# Side-chain changes in a nanobody against a short-chain dehydrogenase/reductase

The target was a short-chain dehydrogenase/reductase (SDR) from Nitrososphaerota.

Target sequence, possibly a single domain: MSIEGKVAIITGASSGIGYATALALSKAGAKVAIGARRTDKLEQLENEIKKSGGEVLSQKLDVTKKTDCDAIVEQAIKKWGTVDILVNNAGLMPLSFIKSLKVDEWEQMIDVNIKGVLYCTAAVIPHLKEKNQVI

Starting nanobody, numbered sequentially along the chain: QVQLQESGGGVVGPGGSLRLACAFSGRTSSIFVTAWFRQTPGEERDFVAAIIWSKGTTSYGDFVEGRFTITRDNAKNTVNLQMNFLKPEDTADYYCAALVALGVGVFLDYWGQGTQVTVSS

Folding the sequences together gives this model.
Amino acid sequence: MSIEGKVAIITGASSGIGYATALALSKAGAKVAIGARRTDKLEQLENEIKKSGGEVLSQKLDVTKKTDCDAIVEQAIKKWGTVDILVNNAGLMPLSFIKSLKVDEWEQMIDVNIKGVLYCTAAVIPHLKEKNQVI
Amino acid sequence: QVQLQESGGGVVGPGGSLRLACAFSGRTSSIFVTAWFRQTPGEERDFVAAIIWSKGTTSYGDFVEGRFTITRDNAKNTVNLQMNFLKPEDTADYYCAALVALGVGVFLDYWGQGTQVTVSS
Repeated sequence: MSIEGKVAIITGASSGIGYATALALSKAGAKVAIGARRTDKLEQLENEIKKSGGEVLSQKLDVTKKTDCDAIVEQAIKKWGTVDILVNNAGLMPLSFIKSLKVDEWEQMIDVNIKGVLYCTAAVIPHLKEKNQVI
Repeated sequence: QVQLQESGGGVVGPGGSLRLACAFSGRTSSIFVTAWFRQTPGEERDFVAAIIWSKGTTSYGDFVEGRFTITRDNAKNTVNLQMNFLKPEDTADYYCAALVALGVGVFLDYWGQGTQVTVSS
């Protein structure tokens, strides 16, 4: 898959492999939209990408809120006209989950790990189909 | 799905070298990005190095300062971190991670259990 010139959205980009992925994709020539709940770390990543000459936008993103998922997709479309790649990196796995799962922790894991992936994926797919169905 | 196992950690004196390895097993054909992170107790994980699996494009954390090199071995399904000129500040648990494609441009992350690196002063 060619990465040069592609537009990527990365969720959970403030830390972990999402942060690393955003840097690597930008160095490979992608335009990156970075989203996470923690905006201070996003600003740091955005500045690092800009210093390297990369194209970036940042957006506060709670993947459990469908409106946030819709918003980052809309911003990427507004800025670059397309979305080619979605990296679903926001996740939650409390250590207590394996040994003593509580119902409220179970609900939080479903919201982040399942609903979050579905919300961001659902936001991207219609724009991919519209792009590919140009007459 | 994908399992990751780190190895190669240990104790070394200042200025020494270590080579960490991360072996991938399970459904490894969809690995997109692999990376190394490190963590000291009470701190957040720091980004060390990443490599795009298909292209070999690498990225490093600023503190690396040219001392570490990430490489991949597609035949062995491993990613390696060569660490040179180690400093006491490099003492940490080192974790490998992989971003794995689910299809349609959607990816999820997987993490290893960690390997300890200790640089004694």

All structures and outcomes came from computation, and nothing was measured in a laboratory.

## Step 1: K55D

K55D, in the nanobody's CDR2, was predicted to strengthen binding greatly. Lys55 had made no stable contact with the target, and Asp55 only grazed its Ile3 and Ala28, while binder Ile52 lost its packing against Ile3. These contacts did not explain so large a gain, though the charge reversal may have mattered. The variant became the parent, the best design so far, on which further changes were made and judged.

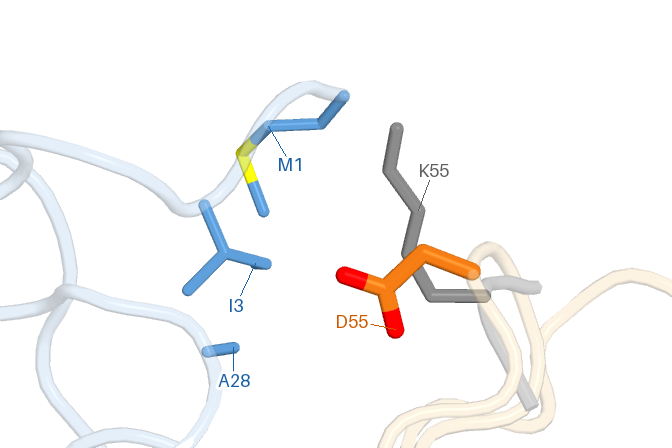
K55D near target Met1, Ile3 and Ala28, with the old side chain in gray, the new one in orange and target residues in blue. Here and below, any dashes link polar atoms that lie close in one sampled model; the description keeps to bonds found in a majority of the models.

## Step 2: S59N/G105S

With S59N/G105S, the modelled interface deteriorated. In CDR2, Ser59 had packed against target Leu23 and Ala24, which Asn59 merely brushed. In CDR3, Ser105 exchanged the glycine's backbone hydrogen bond to target Asn88 for bonds to the backbones of Asp84 and Leu86, and neighbouring Val106 lost contact with target Val117. The lost packing may have outweighed the new bonds. Neither change was kept.

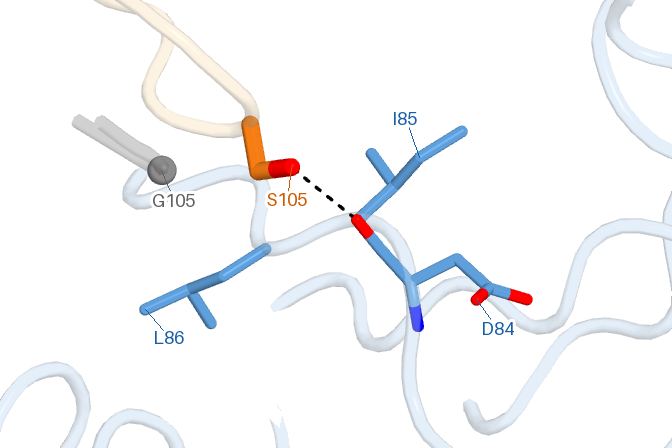
G105S beside target Asp84, Ile85 and Leu86.

## Step 3: S30P/G103L

S30P/G103L ranked better and became the parent. Neither original residue had held a steady contact. Pro30 in CDR1 lightly touched target Ile135, while Leu103 in CDR3 packed against target Ile125 and Gln133. Binder Phe32, Ala35 and Ile52 gained packing on Ile85, Ile17 and Ile3, respectively, although binder residues 59, 105 and 106 each lost a contact. Added hydrophobic burial and stiffer loops were both plausible causes, and neither change could be credited alone.

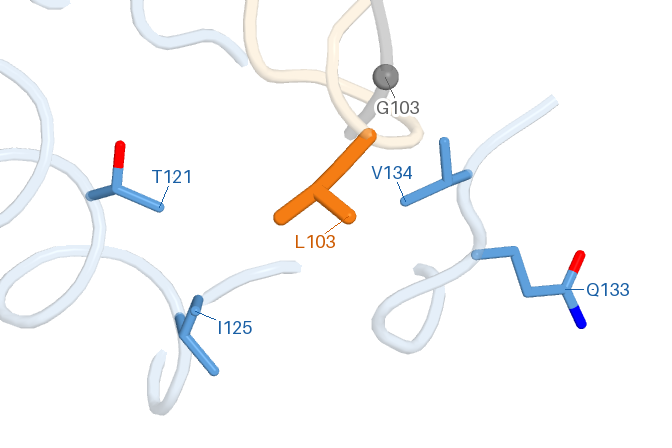
G103L among target Thr121, Ile125, Gln133 and Val134.

## Step 4: F107V

Predicted affinity decreased sharply with F107V in CDR3, and the change was discarded. Phe107 had packed on target Ile85 while its backbone paired with the strand at Leu86 and Asn88. Valine preserved that pairing but packed on Val87 instead and lost a further bond to Asn88. Binder Asp109 lost its contacts with Asn88 and Asn89, and Leu103 its contact with Gln133. The larger aromatic side chain apparently helped seat the whole loop.

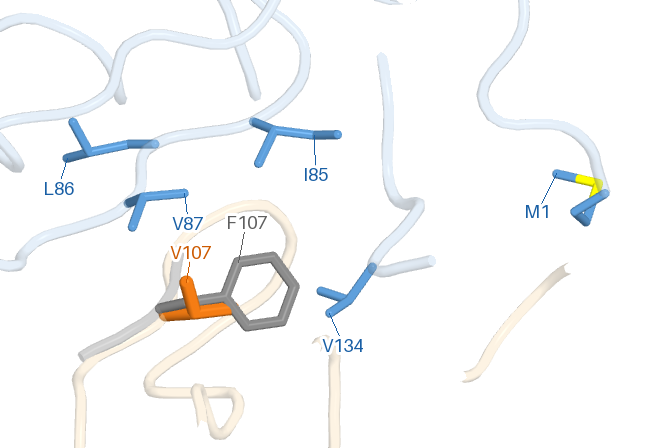
F107V with target Met1, Ile85, Leu86, Val87 and Val134.

## Step 5: L103I

L103I was predicted to be tolerated, with no clear gain or loss. Isoleucine retained the packing on target Ile125 but not on Gln133, and binder Val106 gained contact with target Thr121. This CDR3 position seemed to accept either branching pattern of an aliphatic side chain. The parent kept Leu103.

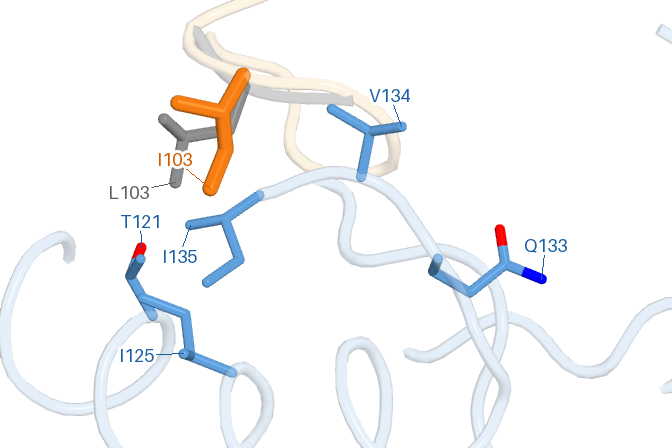
L103I near target Thr121, Ile125, Gln133, Val134 and Ile135.

## Step 6: L99I

L99I, also in CDR3, ranked far worse and was dropped. Leu99 had packed against target Ile17, Thr21 and Val87, bridging a helix and the strand. Ile99 reached Ile17 and Val87 but not Thr21. Because the two side chains are isomers, the result suggested that this site demanded a particular shape as well as hydrophobicity.

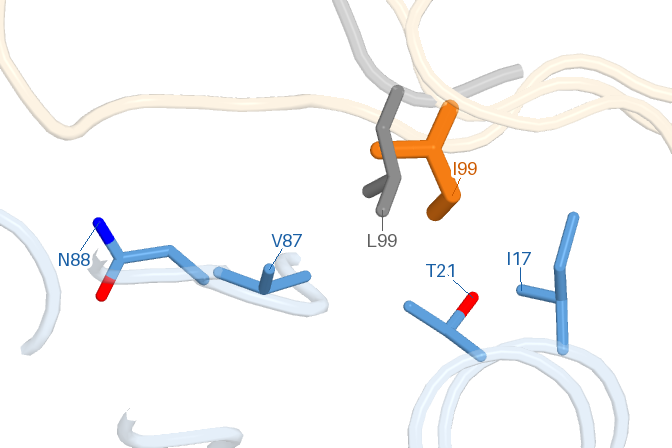
L99I facing target Ile17, Thr21, Val87 and Asn88.

## Step 7: A98K

A98K was predicted to be severely damaging. Both residues at this CDR3 position made only glancing contact with target Ile17, and the losses appeared elsewhere: binder Ile52 left Ile3, Leu103 left Gln133, and Phe107 lost a backbone bond to Asn88. A long, charged side chain at the base of the loop may have disturbed its placement. Ala98 was retained.

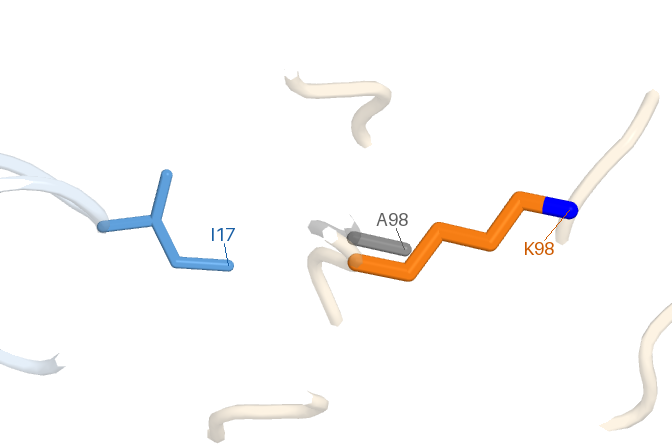
A98K next to target Ile17.

## Step 8: A50N

The modelled interface improved with A50N in CDR2. Ala50 had only skimmed target Ala20 and Ala24, whereas Asn50 formed a hydrogen bond to the backbone of Ala20. Where a helix presents small side chains, its backbone is more accessible to an amide. This bond presumably outweighed the loss of binder Ala35's packing on Ile17, Ser59's packing on Ala24 and Glu44's salt bridge with Lys41. The variant became the parent.

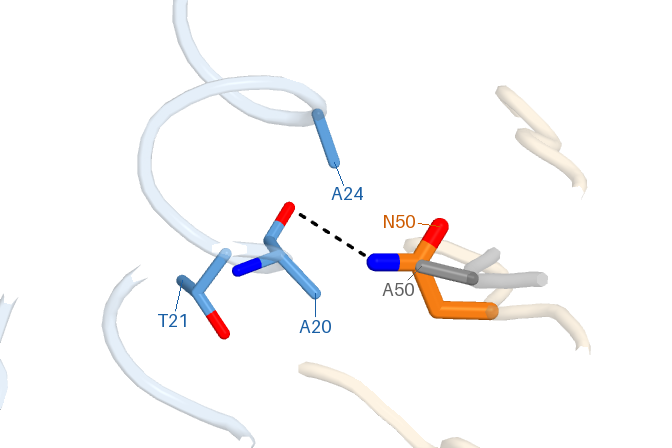
A50N against target Ala20, Thr21 and Ala24.

## Step 9: F32H/L102M

F32H/L102M ranked far worse and was rejected. The variant had no reliable bound arrangement, so its contacts could not be read. In the parent, Phe32 of CDR1 had rested on target Ile3, Leu25 and Ile85, while Leu102 of CDR3 had scarcely met Asn88 and Val117. A polar histidine would be expected to suit that hydrophobic patch poorly, but the methionine may also have contributed.

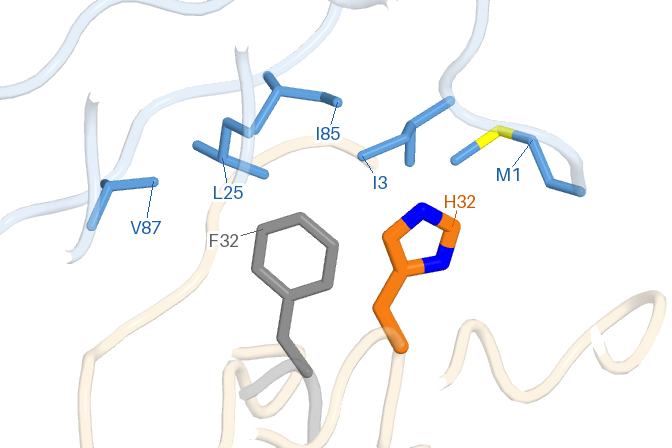
F32H with target Met1, Ile3, Leu25, Ile85 and Val87.

## Step 10: F32L/D109P

Predicted affinity increased with F32L/D109P, despite a loss of contacts. Leu32 kept only target Leu25 from the phenylalanine's patch. In CDR3, Asp109 had packed on target Ile17 and Asn89 and hydrogen-bonded to the backbones of Asn88 and Ala90, whereas Pro109 only brushed Ile17, Asn88 and Asn89. Binder Phe107 also lost a bond to Asn88. The contacts did not account for the gain, which may have involved a stiffer loop or the removal of a charge beside Ile17. Both changes were carried forward.

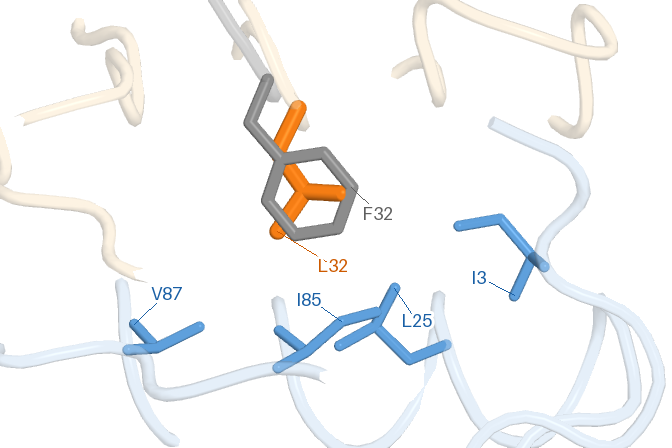
F32L near target Ile3, Leu25, Ile85 and Val87.

## Step 11: F107Q

F107Q was predicted to weaken binding substantially and was not kept. Glutamine maintained the backbone pairing with target Leu86 and Asn88 but gave up the packing on Ile85. The nanobody shifted, forming new contacts along the target helix while breaking others, including Asn50's bond to Ala20 and Ile52's packing on Leu25. As with valine, strand pairing alone seemed insufficient without the phenyl ring.

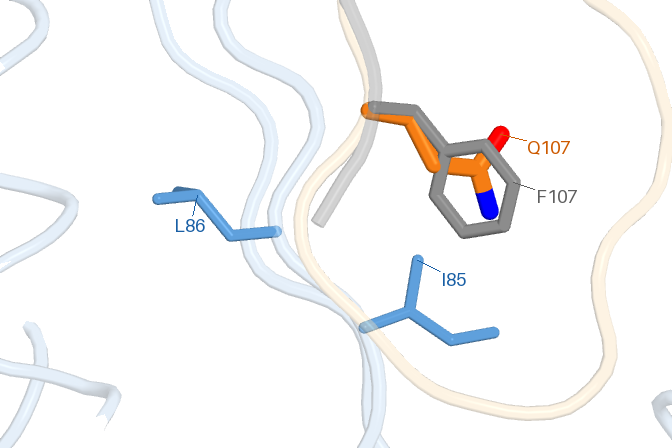
F107Q beside target Ile85 and Leu86.

## Step 12: P109A

P109A ranked worse, so Pro109 stayed. Alanine still grazed target Asn88 and Asn89 but no longer Ile17, and binder Leu108 lost its packing on target Val117. Since proline itself made so little contact, its value probably lay in restraining the backbone and positioning its neighbour.

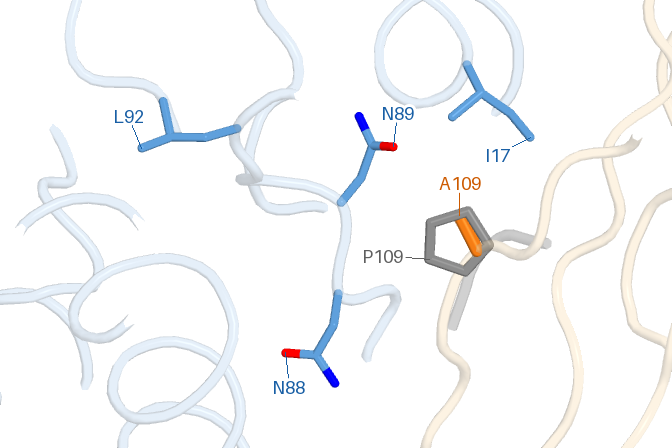
P109A with target Ile17, Asn88, Asn89 and Leu92.

## Step 13: V106I/P109A

The modelled interface deteriorated with V106I/P109A, and the parent stood. Ile106 in CDR3 kept the valine's packing on target Leu86 and Thr121 and extended to Leu128, while Ala109 made the same light contacts as proline. P109A had been unfavourable alone and could account for the decline. The isoleucine's extra reach did not bring the variant back to the parent's level.

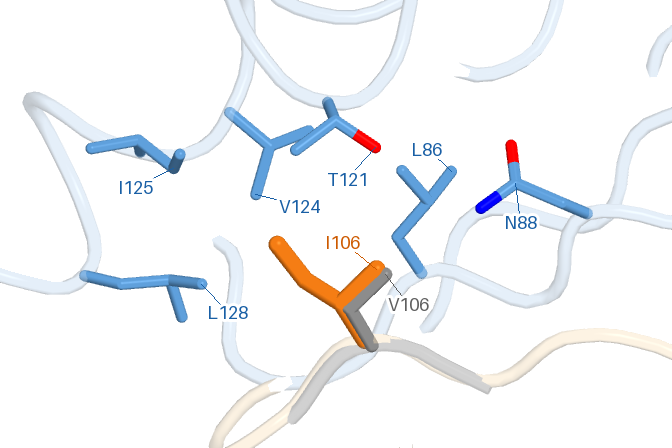
V106I among target Leu86, Asn88, Thr121, Val124, Ile125 and Leu128.

## Step 14: S29A/L99Y

S29A/L99Y was predicted to be highly damaging and was set aside. Position 29 in CDR1 had no lasting target contact with either residue. Tyr99 kept the leucine's partners, Ile17, Thr21 and Val87, and added packing and a hydrogen bond with target Asn89. However, the nanobody moved: despite new contacts elsewhere, binder Phe37 left Gly16, and Phe47 and Asn50 lost their hold on Ala20. The tyrosine's bulk was the likelier cause, although it was not tested alone.

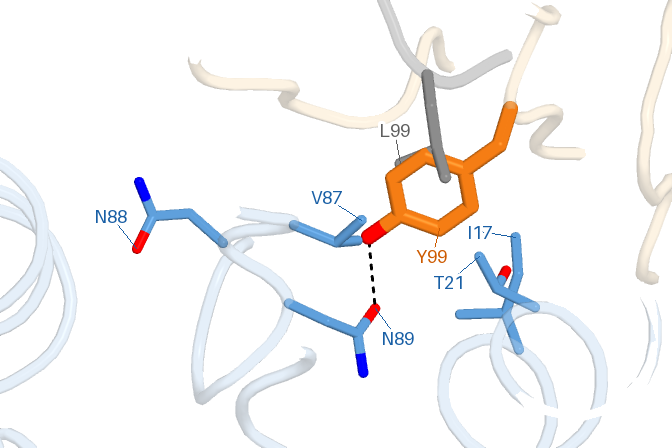
L99Y facing target Ile17, Thr21, Val87, Asn88 and Asn89.

## Step 15: S29D

S29D left predicted affinity essentially unchanged. Neither serine nor aspartate engaged the target consistently, so the added charge probably faced solvent. The parent retained Ser29.

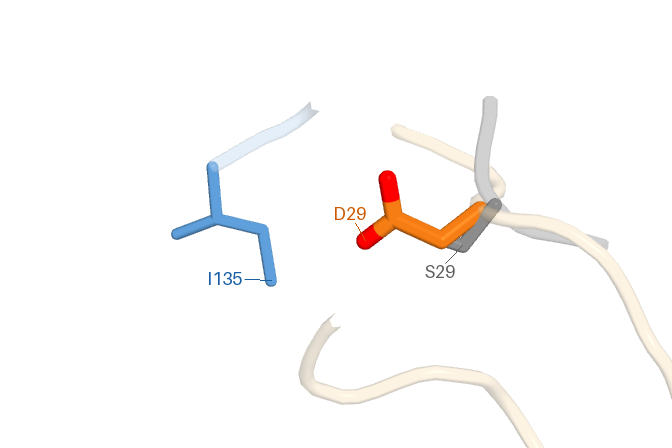
S29D shown with target Ile135.

## Step 16: V106N/P109F

V106N/P109F ranked worse and was discarded. Asn106 replaced the valine's packing on target Leu86 and Thr121 with hydrogen bonds to Asn88 and Thr121. Phe109 packed on target Ile17 and Thr21, the very contacts that binder Leu99 lost, suggesting competition for one surface. Binder Leu108 also left Val117, and new packing by Leu32 on Ile3 and Ile52 on Ala28 did not compensate. Either change could have been responsible.

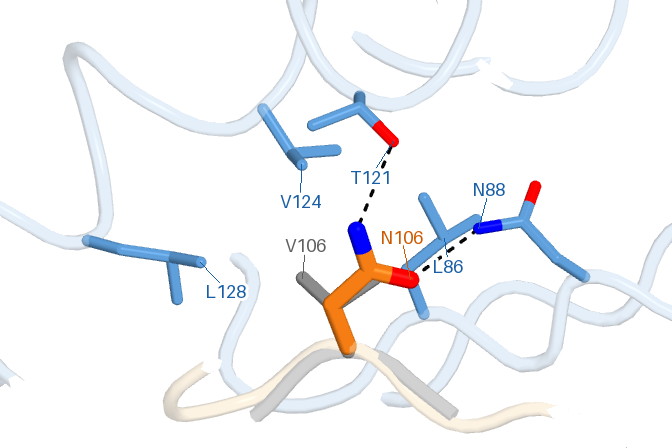
V106N near target Leu86, Asn88, Thr121, Val124 and Leu128.

## Step 17: S29D/V106P

Predicted affinity decreased steeply with S29D/V106P, which was rejected, and no dependable complex was obtained. S29D had been neutral alone, which pointed to the proline. Val106 had packed on target Leu86 and Thr121 from within the CDR3 segment paired with the target strand. Proline, with its constrained backbone and missing amide hydrogen, probably disrupted that segment.

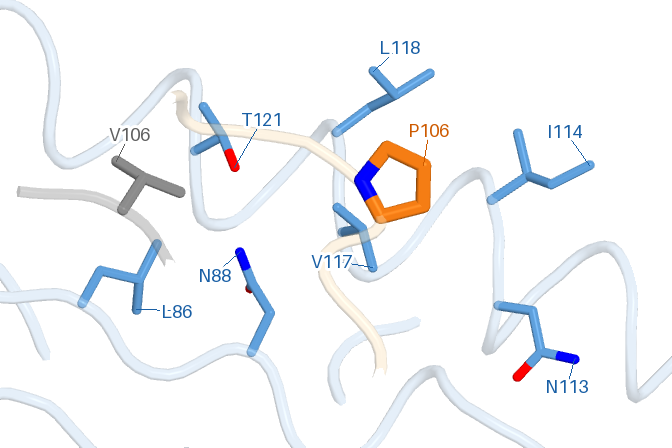
V106P, laid onto the parent's pose, with target Leu86, Asn88, Asn113, Ile114, Val117, Leu118 and Thr121.

## Step 18: L32P/L99D

L32P/L99D was predicted to weaken binding drastically and was not adopted. The nanobody could not be placed on the target with confidence. Leu32 had packed on target Leu25, and Leu99 on Ile17, Thr21 and Val87. Aspartate would put a charge into that largely nonpolar site, and proline could distort CDR1, but their effects were not separated.

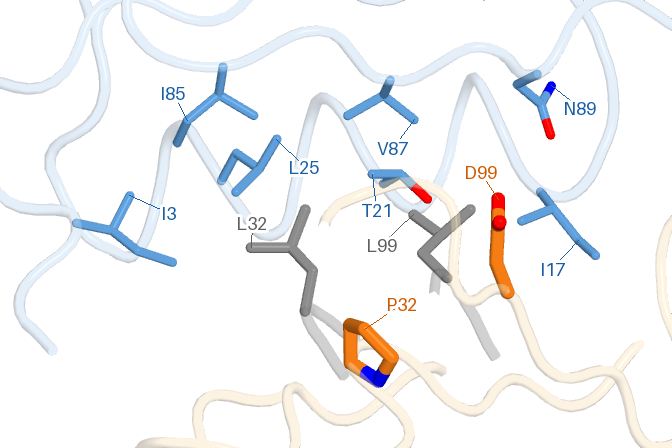
L32P/L99D with target Ile3, Ile17, Thr21, Leu25, Ile85, Val87 and Asn89.

## The resulting design

The best design arose in step 10 and carried S30P/F32L/A50N/K55D/G103L/D109P. It ranked far better than the starting nanobody, and its interface was predicted with confidence.

Final sequence: QVQLQESGGGVVGPGGSLRLACAFSGRTSPILVTAWFRQTPGEERDFVANIIWSDGTTSYGDFVEGRFTITRDNAKNTVNLQMNFLKPEDTADYYCAALVALLVGVFLPYWGQGTQVTVSS

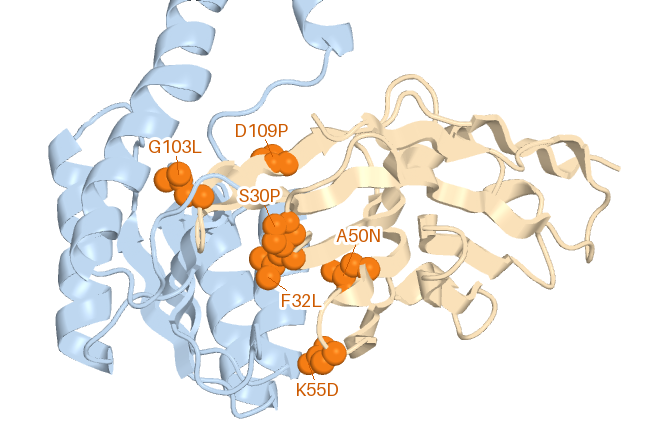
The final complex, with the target in pale blue, the nanobody in pale orange and side chains that differ from the start as orange spheres.

## What the predictions favoured

The predictions favoured a CDR3 that paired with the target strand at Leu86 and Asn88, through the backbones of binder Gly105 and Phe107, and surrounded that pairing with well-fitted hydrophobic side chains. Leu99 against target Ile17, Thr21 and Val87, and Phe107 against Ile85, appeared especially demanding. Binder Val106 covered Leu86 and Thr121, and Leu108 covered Asn88 and Val117. Position 103 accepted leucine or isoleucine, while position 109 preferred proline to alanine.

The other major surface was the target's helical stretch from Ile17 to Ala28. It was met by the nanobody's framework aromatics Phe37, Phe47 and Trp111, by aliphatic Leu32 and Ile52, and by Thr57. The favoured polar changes were Asn50, bonded to the backbone of target Ala20, and aspartate in place of lysine at 55, whose large benefit remained unexplained.

The predictions argued against smaller or polar replacements for Phe107, isoleucine at 99, lysine at 98 and proline at 106. Less certainly, because they were tried only in pairs, they disfavoured tyrosine or aspartate at 99 and histidine or proline at 32. Added contacts alone were a poor guide, as several variants gained them while losing others and ranked worse.